The surface our binder covers is mostly beta strand, with exposed backbone, a stretch of hydrophobic side chains and short loops alongside. It belongs to a DUF4352 domain-containing protein from Actinomycetota, and the binder is a nanobody. Every structure and binding effect we discuss is predicted by computation; none has been measured.

Here is the target: MAKVQAAILSDVAYIRDGLVYLLAGGINRVTTELPGTLNVALTVMVELEAIEFGQTHQITVKIVHADSATRVGEASGQFHSGDTSKLGPGEPMLLPLVVPLKGINLPMYGPYDIHVSVNGEPQQLLTFRALAPRR

And here is the starting nanobody: QVQLVESGGGLVQPGGSLRLSCAASGFTLRSNQMSWVRQAPGEGFEWVSSIYRNYFTFDGDSAKGRFTTSRDDAKNTLYLQMSNLQPEDTGVYYCATDGGGDDPLELDSWGQGTQVTVSS

Structure prediction before any mutation:
Amino acid sequence: MAKVQAAILSDVAYIRDGLVYLLAGGINRVTTELPGTLNVALTVMVELEAIEFGQTHQITVKIVHADSATRVGEASGQFHSGDTSKLGPGEPMLLPLVVPLKGINLPMYGPYDIHVSVNGEPQQLLTFRALAPRR
Amino acid sequence: QVQLVESGGGLVQPGGSLRLSCAASGFTLRSNQMSWVRQAPGEGFEWVSSIYRNYFTFDGDSAKGRFTTSRDDAKNTLYLQMSNLQPEDTGVYYCATDGGGDDPLELDSWGQGTQVTVSS
Repeated sequence: MAKVQAAILSDVAYIRDGLVYLLAGGINRVTTELPGTLNVALTVMVELEAIEFGQTHQITVKIVHADSATRVGEASGQFHSGDTSKLGPGEPMLLPLVVPLKGINLPMYGPYDIHVSVNGEPQQLLTFRALAPRR
Repeated sequence: QVQLVESGGGLVQPGGSLRLSCAASGFTLRSNQMSWVRQAPGEGFEWVSSIYRNYFTFDGDSAKGRFTTSRDDAKNTLYLQMSNLQPEDTGVYYCATDGGGDDPLELDSWGQGTQVTVSS
């Protein structure tokens, strides 16, 4: 079973030549006027065992306003092991995925939950709070 | 010099299809995660989809079940196949690198965009 080893929110993240470039990681607060907009990147590190190579895996990211249970956004996708030719026998692969969470409407202040599921199984929960600008 | 040039937009009836292309030059498309982003009239930018090599693809709410992102690394070109288009899909579609292409210290490069208009 593909397993999420780590997940982090940041201002910017992208993959170049198999590595993640990430700025301002560890976001758990968003300051905005309402109606607000979420503009972050979610980095997910997935471990694949050799028996899982060659399979198509599914990933879902659901964003919910925690107090009202309102779904405000979703991203879904699929991923594969890619090129395994450099791995030794039985060697697992750590695969980075970057999910841009941009342009997602934030209709209310307060806590939001980000649910990450792989192949239908819940794997990670991240949270952030939407807050009004201080004066 | 990094350049991204989108093409393939146009006027289409609801339920129709379009294929957008993004020709990249000045960097190697294979090395970078690439995204499609759109902007409806009077709205902010909305992420549509992302792709990295054959390792992963991601679709946002707008693309789910209707759009397919692909790439041709030999042609250094990114594609967005759109189907079952609706009026709310109207907007300017941009391709973007999520990094500086040739210069890893530059963060984003975007094209000029291609207009998609869906109306009866």

Numbering runs sequentially along each chain, without an antibody scheme. Each variant is built on the best design so far, the incumbent, and compared with it.

## Positions 50 and 57

We begin in the binder's CDR2, with leucine in place of Ser50 and isoleucine in place of Thr57. The pair is predicted to be harmful. Leucine rests against target Pro100, which serine only grazed, and position 57 keeps its backbone pairing with target Gln78. CDR1 loses hydrogen bonds to target Ile15 and Asp17, but we cannot single out a cause.

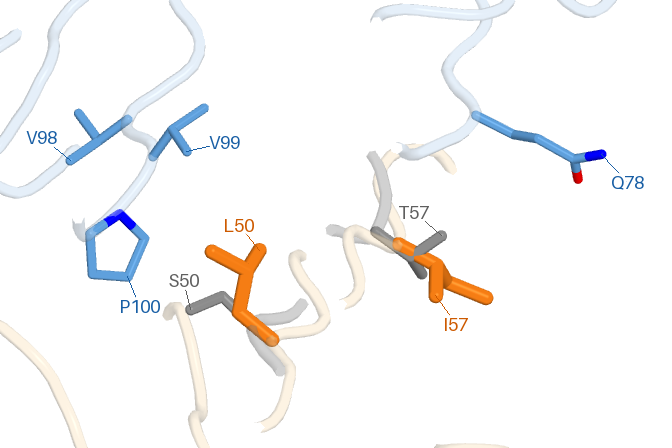
Leu50 and Ile57 near target Gln78 and Pro100, with old side chains gray, new ones orange and target residues blue. Only one of the repeated predictions is pictured each time, with dashes for its possible hydrogen bonds; some don't hold up in repeat predictions, and the text doesn't count them.

## Positions 32 and 56

Serine in place of Asn32 in CDR1, with glutamate in place of Phe56 in CDR2, is predicted to be very harmful. No reliable pose emerges. Asn32 made little contact, whereas Phe56 lay against target Ile15, Phe79 and Leu97. A charge on that oily patch is the likelier culprit, though neither change is tested alone.

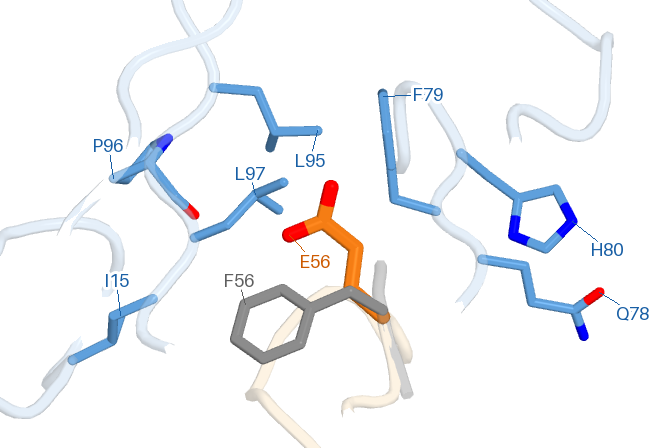
Glutamate in place of Phe56, laid onto the earlier pose, near target Ile15, Phe79 and Leu97.

## Position 35

With tyrosine in place of Ser35 in CDR1, the prediction is a harmful change. The ring reaches target Pro100, which serine hardly met, but binder Phe56 comes away from target Ile15 and Phe79. The added bulk may disturb better contacts than it makes. We keep the starting design.

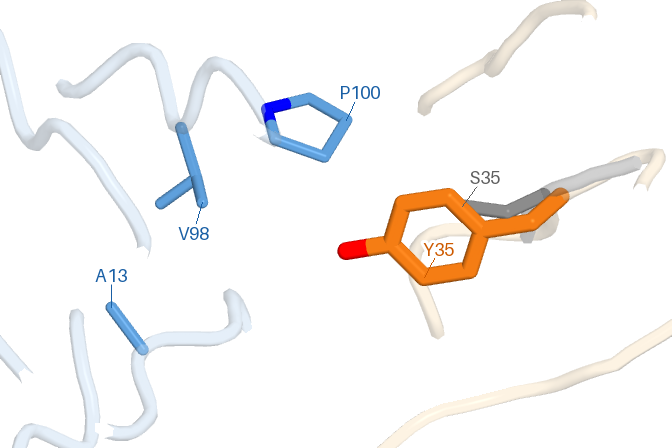
Tyrosine in place of Ser35, near target Ala13, Val98 and Pro100.

## Positions 100 and 101

In CDR3, glutamine in place of Gly100 and proline in place of Gly101 are together predicted to be helpful. Glutamine lies against target Lys102, where glycine had no lasting contact, while position 101 gives up a backbone hydrogen bond to target Arg16. Replacing flexible glycines may also steady the loop. Both changes enter the incumbent.

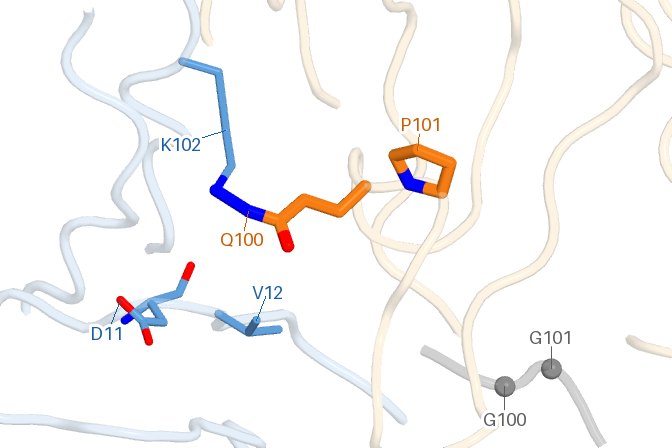
Gln100 and Pro101 near target Asp11, Val12 and Lys102, with the old binder laid onto the new pose.

## Positions 57 and 58

Back in CDR2, tryptophan in place of Thr57 and leucine in place of Phe58 make a pair predicted to be helpful. Tryptophan keeps the backbone pairing and adds a broad face against target Gln78 and His80. Leucine touches target Ala75, Ser76 and Val99, leaving Ile59, Gly77 and Leu97, which phenylalanine also covered. The CDR1 bonds lost in our first variant go here too, so their loss need not be decisive. We carry both changes forward.

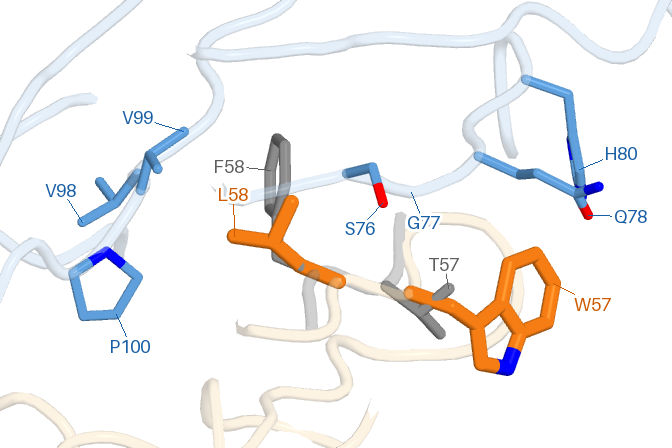
Trp57 and Leu58 near target Ser76, Gln78, His80 and Val99.

## Position 59

Tryptophan in place of Asp59 in CDR2 is predicted to be helpful, and this variant becomes the incumbent. Aspartate paired its backbone with target Ser76; tryptophan instead covers target Ala75, Val99 and Pro100, a nonpolar surface that plausibly suits it better.

The pose also moves, and CDR2 slides along the target by about one residue. Binder Tyr55 now meets target Phe79 and Leu97, Trp57 takes over the patch around target Ile59 and Val99, and Ser31 regains its bonds to target Asp17. The benefit may come from this whole rearrangement.

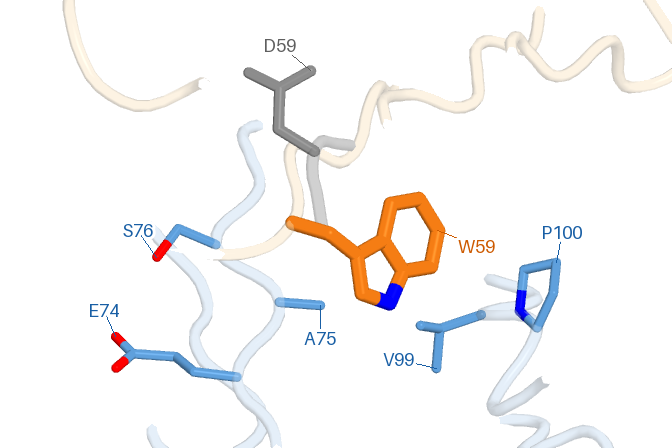
Tryptophan in place of Asp59, near target Ala75, Ser76, Val99 and Pro100.

## Position 52

Isoleucine in place of Tyr52 in CDR2 is predicted to be severely harmful. It still touches target Ile15, but cannot make tyrosine's hydrogen bonds to the backbone of target Asp17 and Gly18. Neighbouring CDR1 bonds disappear as well, suggesting that tyrosine anchors the binder to this loop.

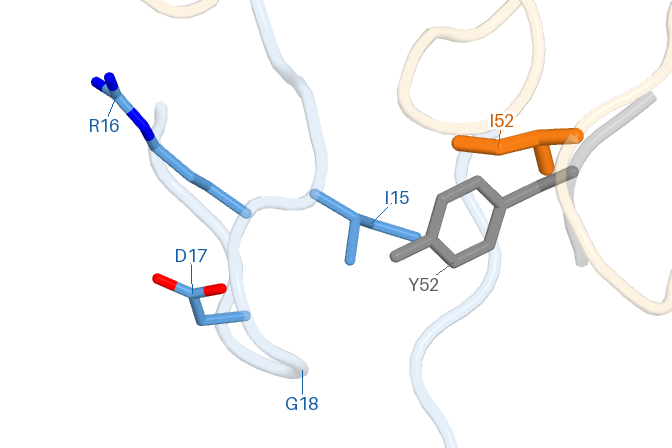
Isoleucine in place of Tyr52, beside target Ile15, Asp17 and Gly18.

## Position 104

For isoleucine in place of Pro104 in CDR3, the prediction is harmless, with no real gain. Proline's packing and backbone hydrogen bond with target Tyr14 vanish, while binder Pro101 settles against Tyr14 and Arg16, perhaps compensating. The incumbent stays.

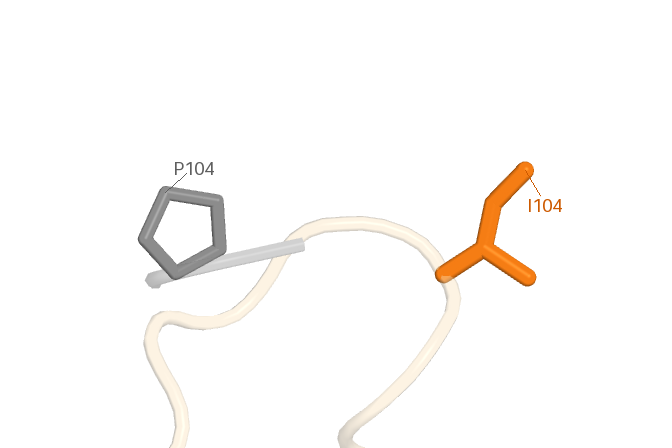
Isoleucine in place of Pro104, with the old binder laid onto the new pose and no target residue close enough to draw.

## Positions 55 and 101

Leucine in place of Tyr55 in CDR2, alongside valine in place of Pro101 in CDR3, is predicted to be very harmful. The complex has no dependable pose. Tyrosine had covered target Phe79 and Leu97 and hydrogen-bonded to the backbone of target Val98, which leucine's side chain cannot do. Proline's backbone had by now bonded to target Arg16, so either change could contribute.

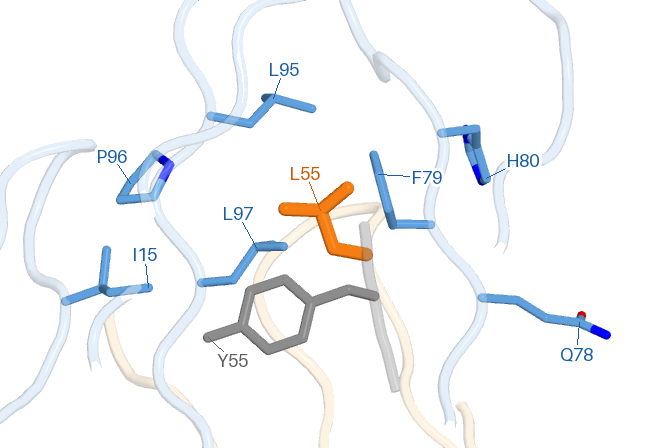
Leucine in place of Tyr55, near target Ile15, Phe79 and Leu97.

## Position 98

Serine in place of Asp98 in CDR3 is predicted to be harmless, and is not adopted. Both residues lie against target Tyr14, so the negative charge appears dispensable.

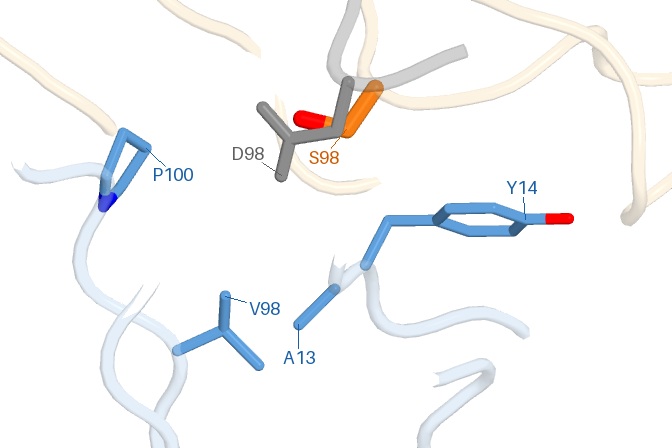
Serine in place of Asp98, near target Ala13, Tyr14 and Val98.

## Positions 31 and 57

Now take lysine in place of Ser31 in CDR1 and phenylalanine in place of Trp57 in CDR2. Together they are predicted to be harmless, leaving the incumbent in place. Lysine drops serine's bonds to target Asp17. Phenylalanine loses the hydrogen bond to target Val98 and some reach, yet still covers target Ile59, Gly77, Leu97 and Val99. That central packing may be enough.

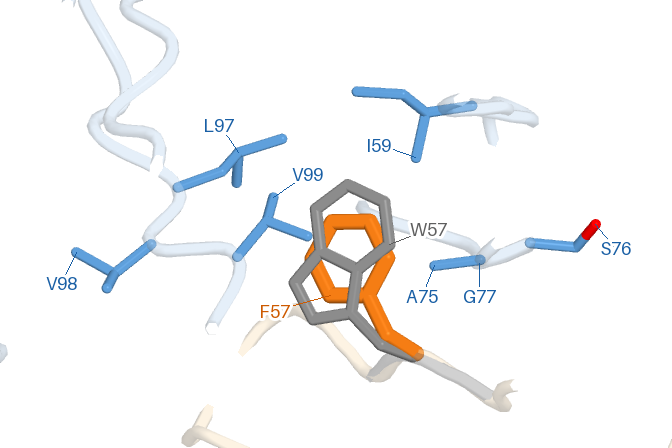
Phenylalanine in place of Trp57, near target Ile59, Gly77, Leu97 and Val99.

## Position 104 again

Lysine in place of Pro104 is predicted to be harmless, and we keep proline. Like isoleucine, lysine loses touch with target Tyr14, this time with nothing gained elsewhere. That contact seems to contribute little.

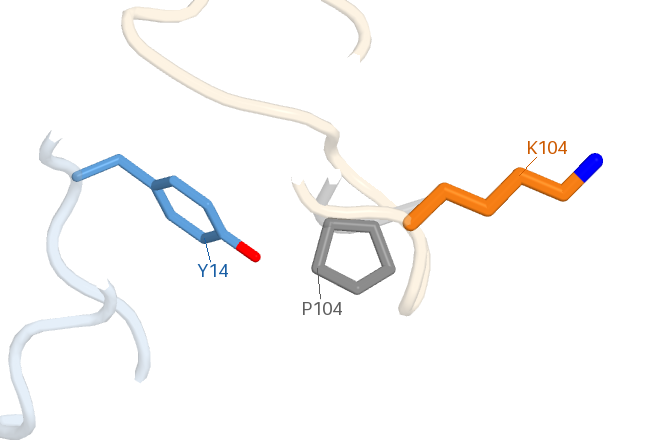
Lysine in place of Pro104, with target Tyr14.

## Positions 55 and 98

Combining glycine in place of Tyr55 with threonine in place of Asp98 is predicted to be highly harmful. Threonine still meets target Tyr14, but glycine leaves target Phe79, Leu97 and Val98 and only brushes Gln78. The pose moves and CDR1 bonds break. Since position 98 tolerated serine, the missing tyrosine is the likelier cause.

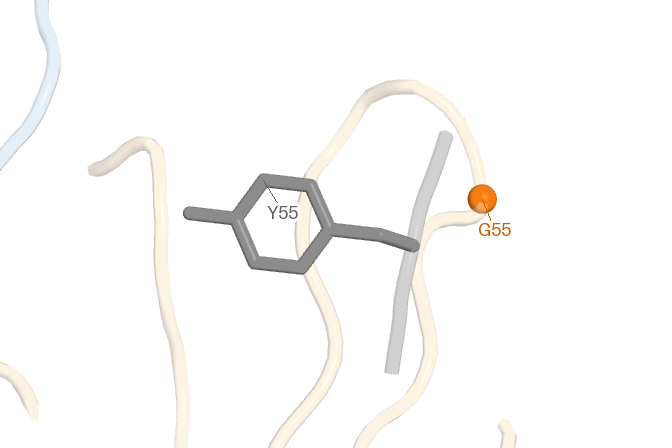
Glycine in place of Tyr55, with the old binder laid onto the new pose and no target residue close enough to draw.

## Position 55

Phenylalanine in place of Tyr55 is predicted to be very harmful. The ring still covers target Phe79 and Leu97, but without the hydroxyl there is no hydrogen bond to the backbone of target Val98. Binder Trp57 loses its bond to that residue too. We infer that the hydroxyl helps hold CDR2 in position.

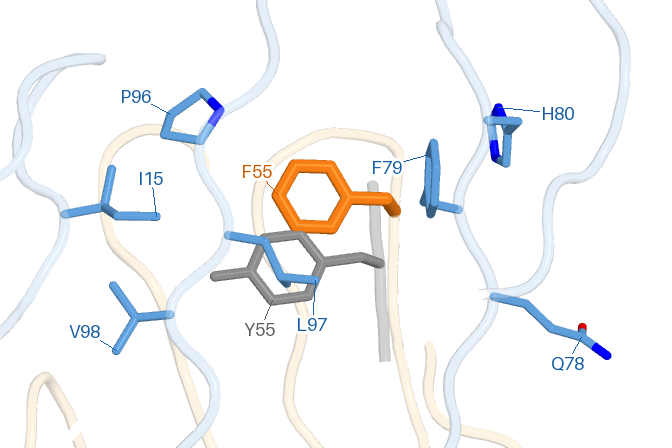
Phenylalanine in place of Tyr55, near target Phe79, Leu97 and Val98.

## Positions 33 and 55

Serine in place of Gln33 in CDR1, with methionine in place of Tyr55, is predicted to be strongly harmful. Methionine preserves the packing on target Phe79 and Leu97, but neither new residue bonds to the backbone of target Val98, as both old ones did. This fits the phenylalanine result, though the serine may share the blame.

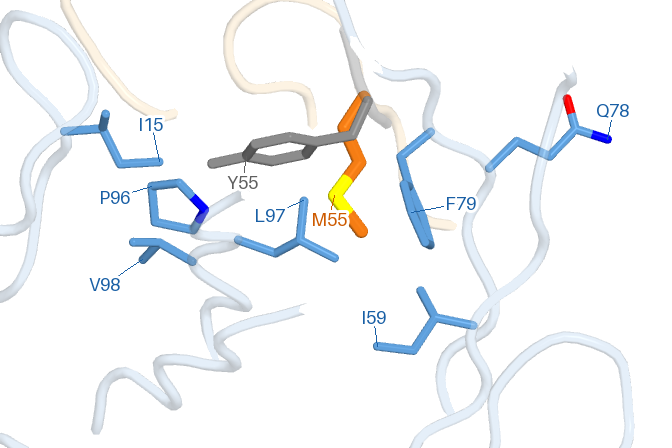
Methionine in place of Tyr55, near target Phe79, Leu97 and Val98.

## What the target asks for

The best design carries Trp57, Leu58, Trp59, Gln100 and Pro101. It is predicted to bind far better than the starting nanobody, with a confidently modelled interface.

Its sequence is: QVQLVESGGGLVQPGGSLRLSCAASGFTLRSNQMSWVRQAPGEGFEWVSSIYRNYFWLWGDSAKGRFTTSRDDAKNTLYLQMSNLQPEDTGVYYCATDGQPDDPLELDSWGQGTQVTVSS

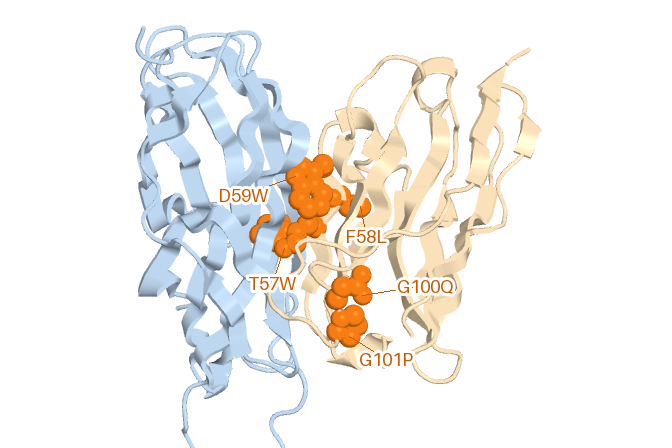
The whole final complex, target pale blue and binder pale orange, with side chains that differ from the start as orange spheres.

The predictions favor a CDR2 that pairs its backbone with the target strand from Glu74 to His80 and lays large rings on the adjoining hydrophobic surface. Binder position 59 suits tryptophan, over target Ala75, Val99 and Pro100. Position 57 suits an aromatic residue, with phenylalanine apparently tolerated. Positions 52 and 55 call for tyrosine, which both packs and hydrogen-bonds to target backbone, at Asp17 and Gly18 for the former and Val98 for the latter.

In CDR3, the predictions favor Gln100 and Pro101 as a pair, and leave latitude at binder positions 98 and 104. They argue against extra bulk at position 35, probably against charge on the target's Phe79 and Leu97 patch, and most clearly against trading either tyrosine for a side chain that can only pack.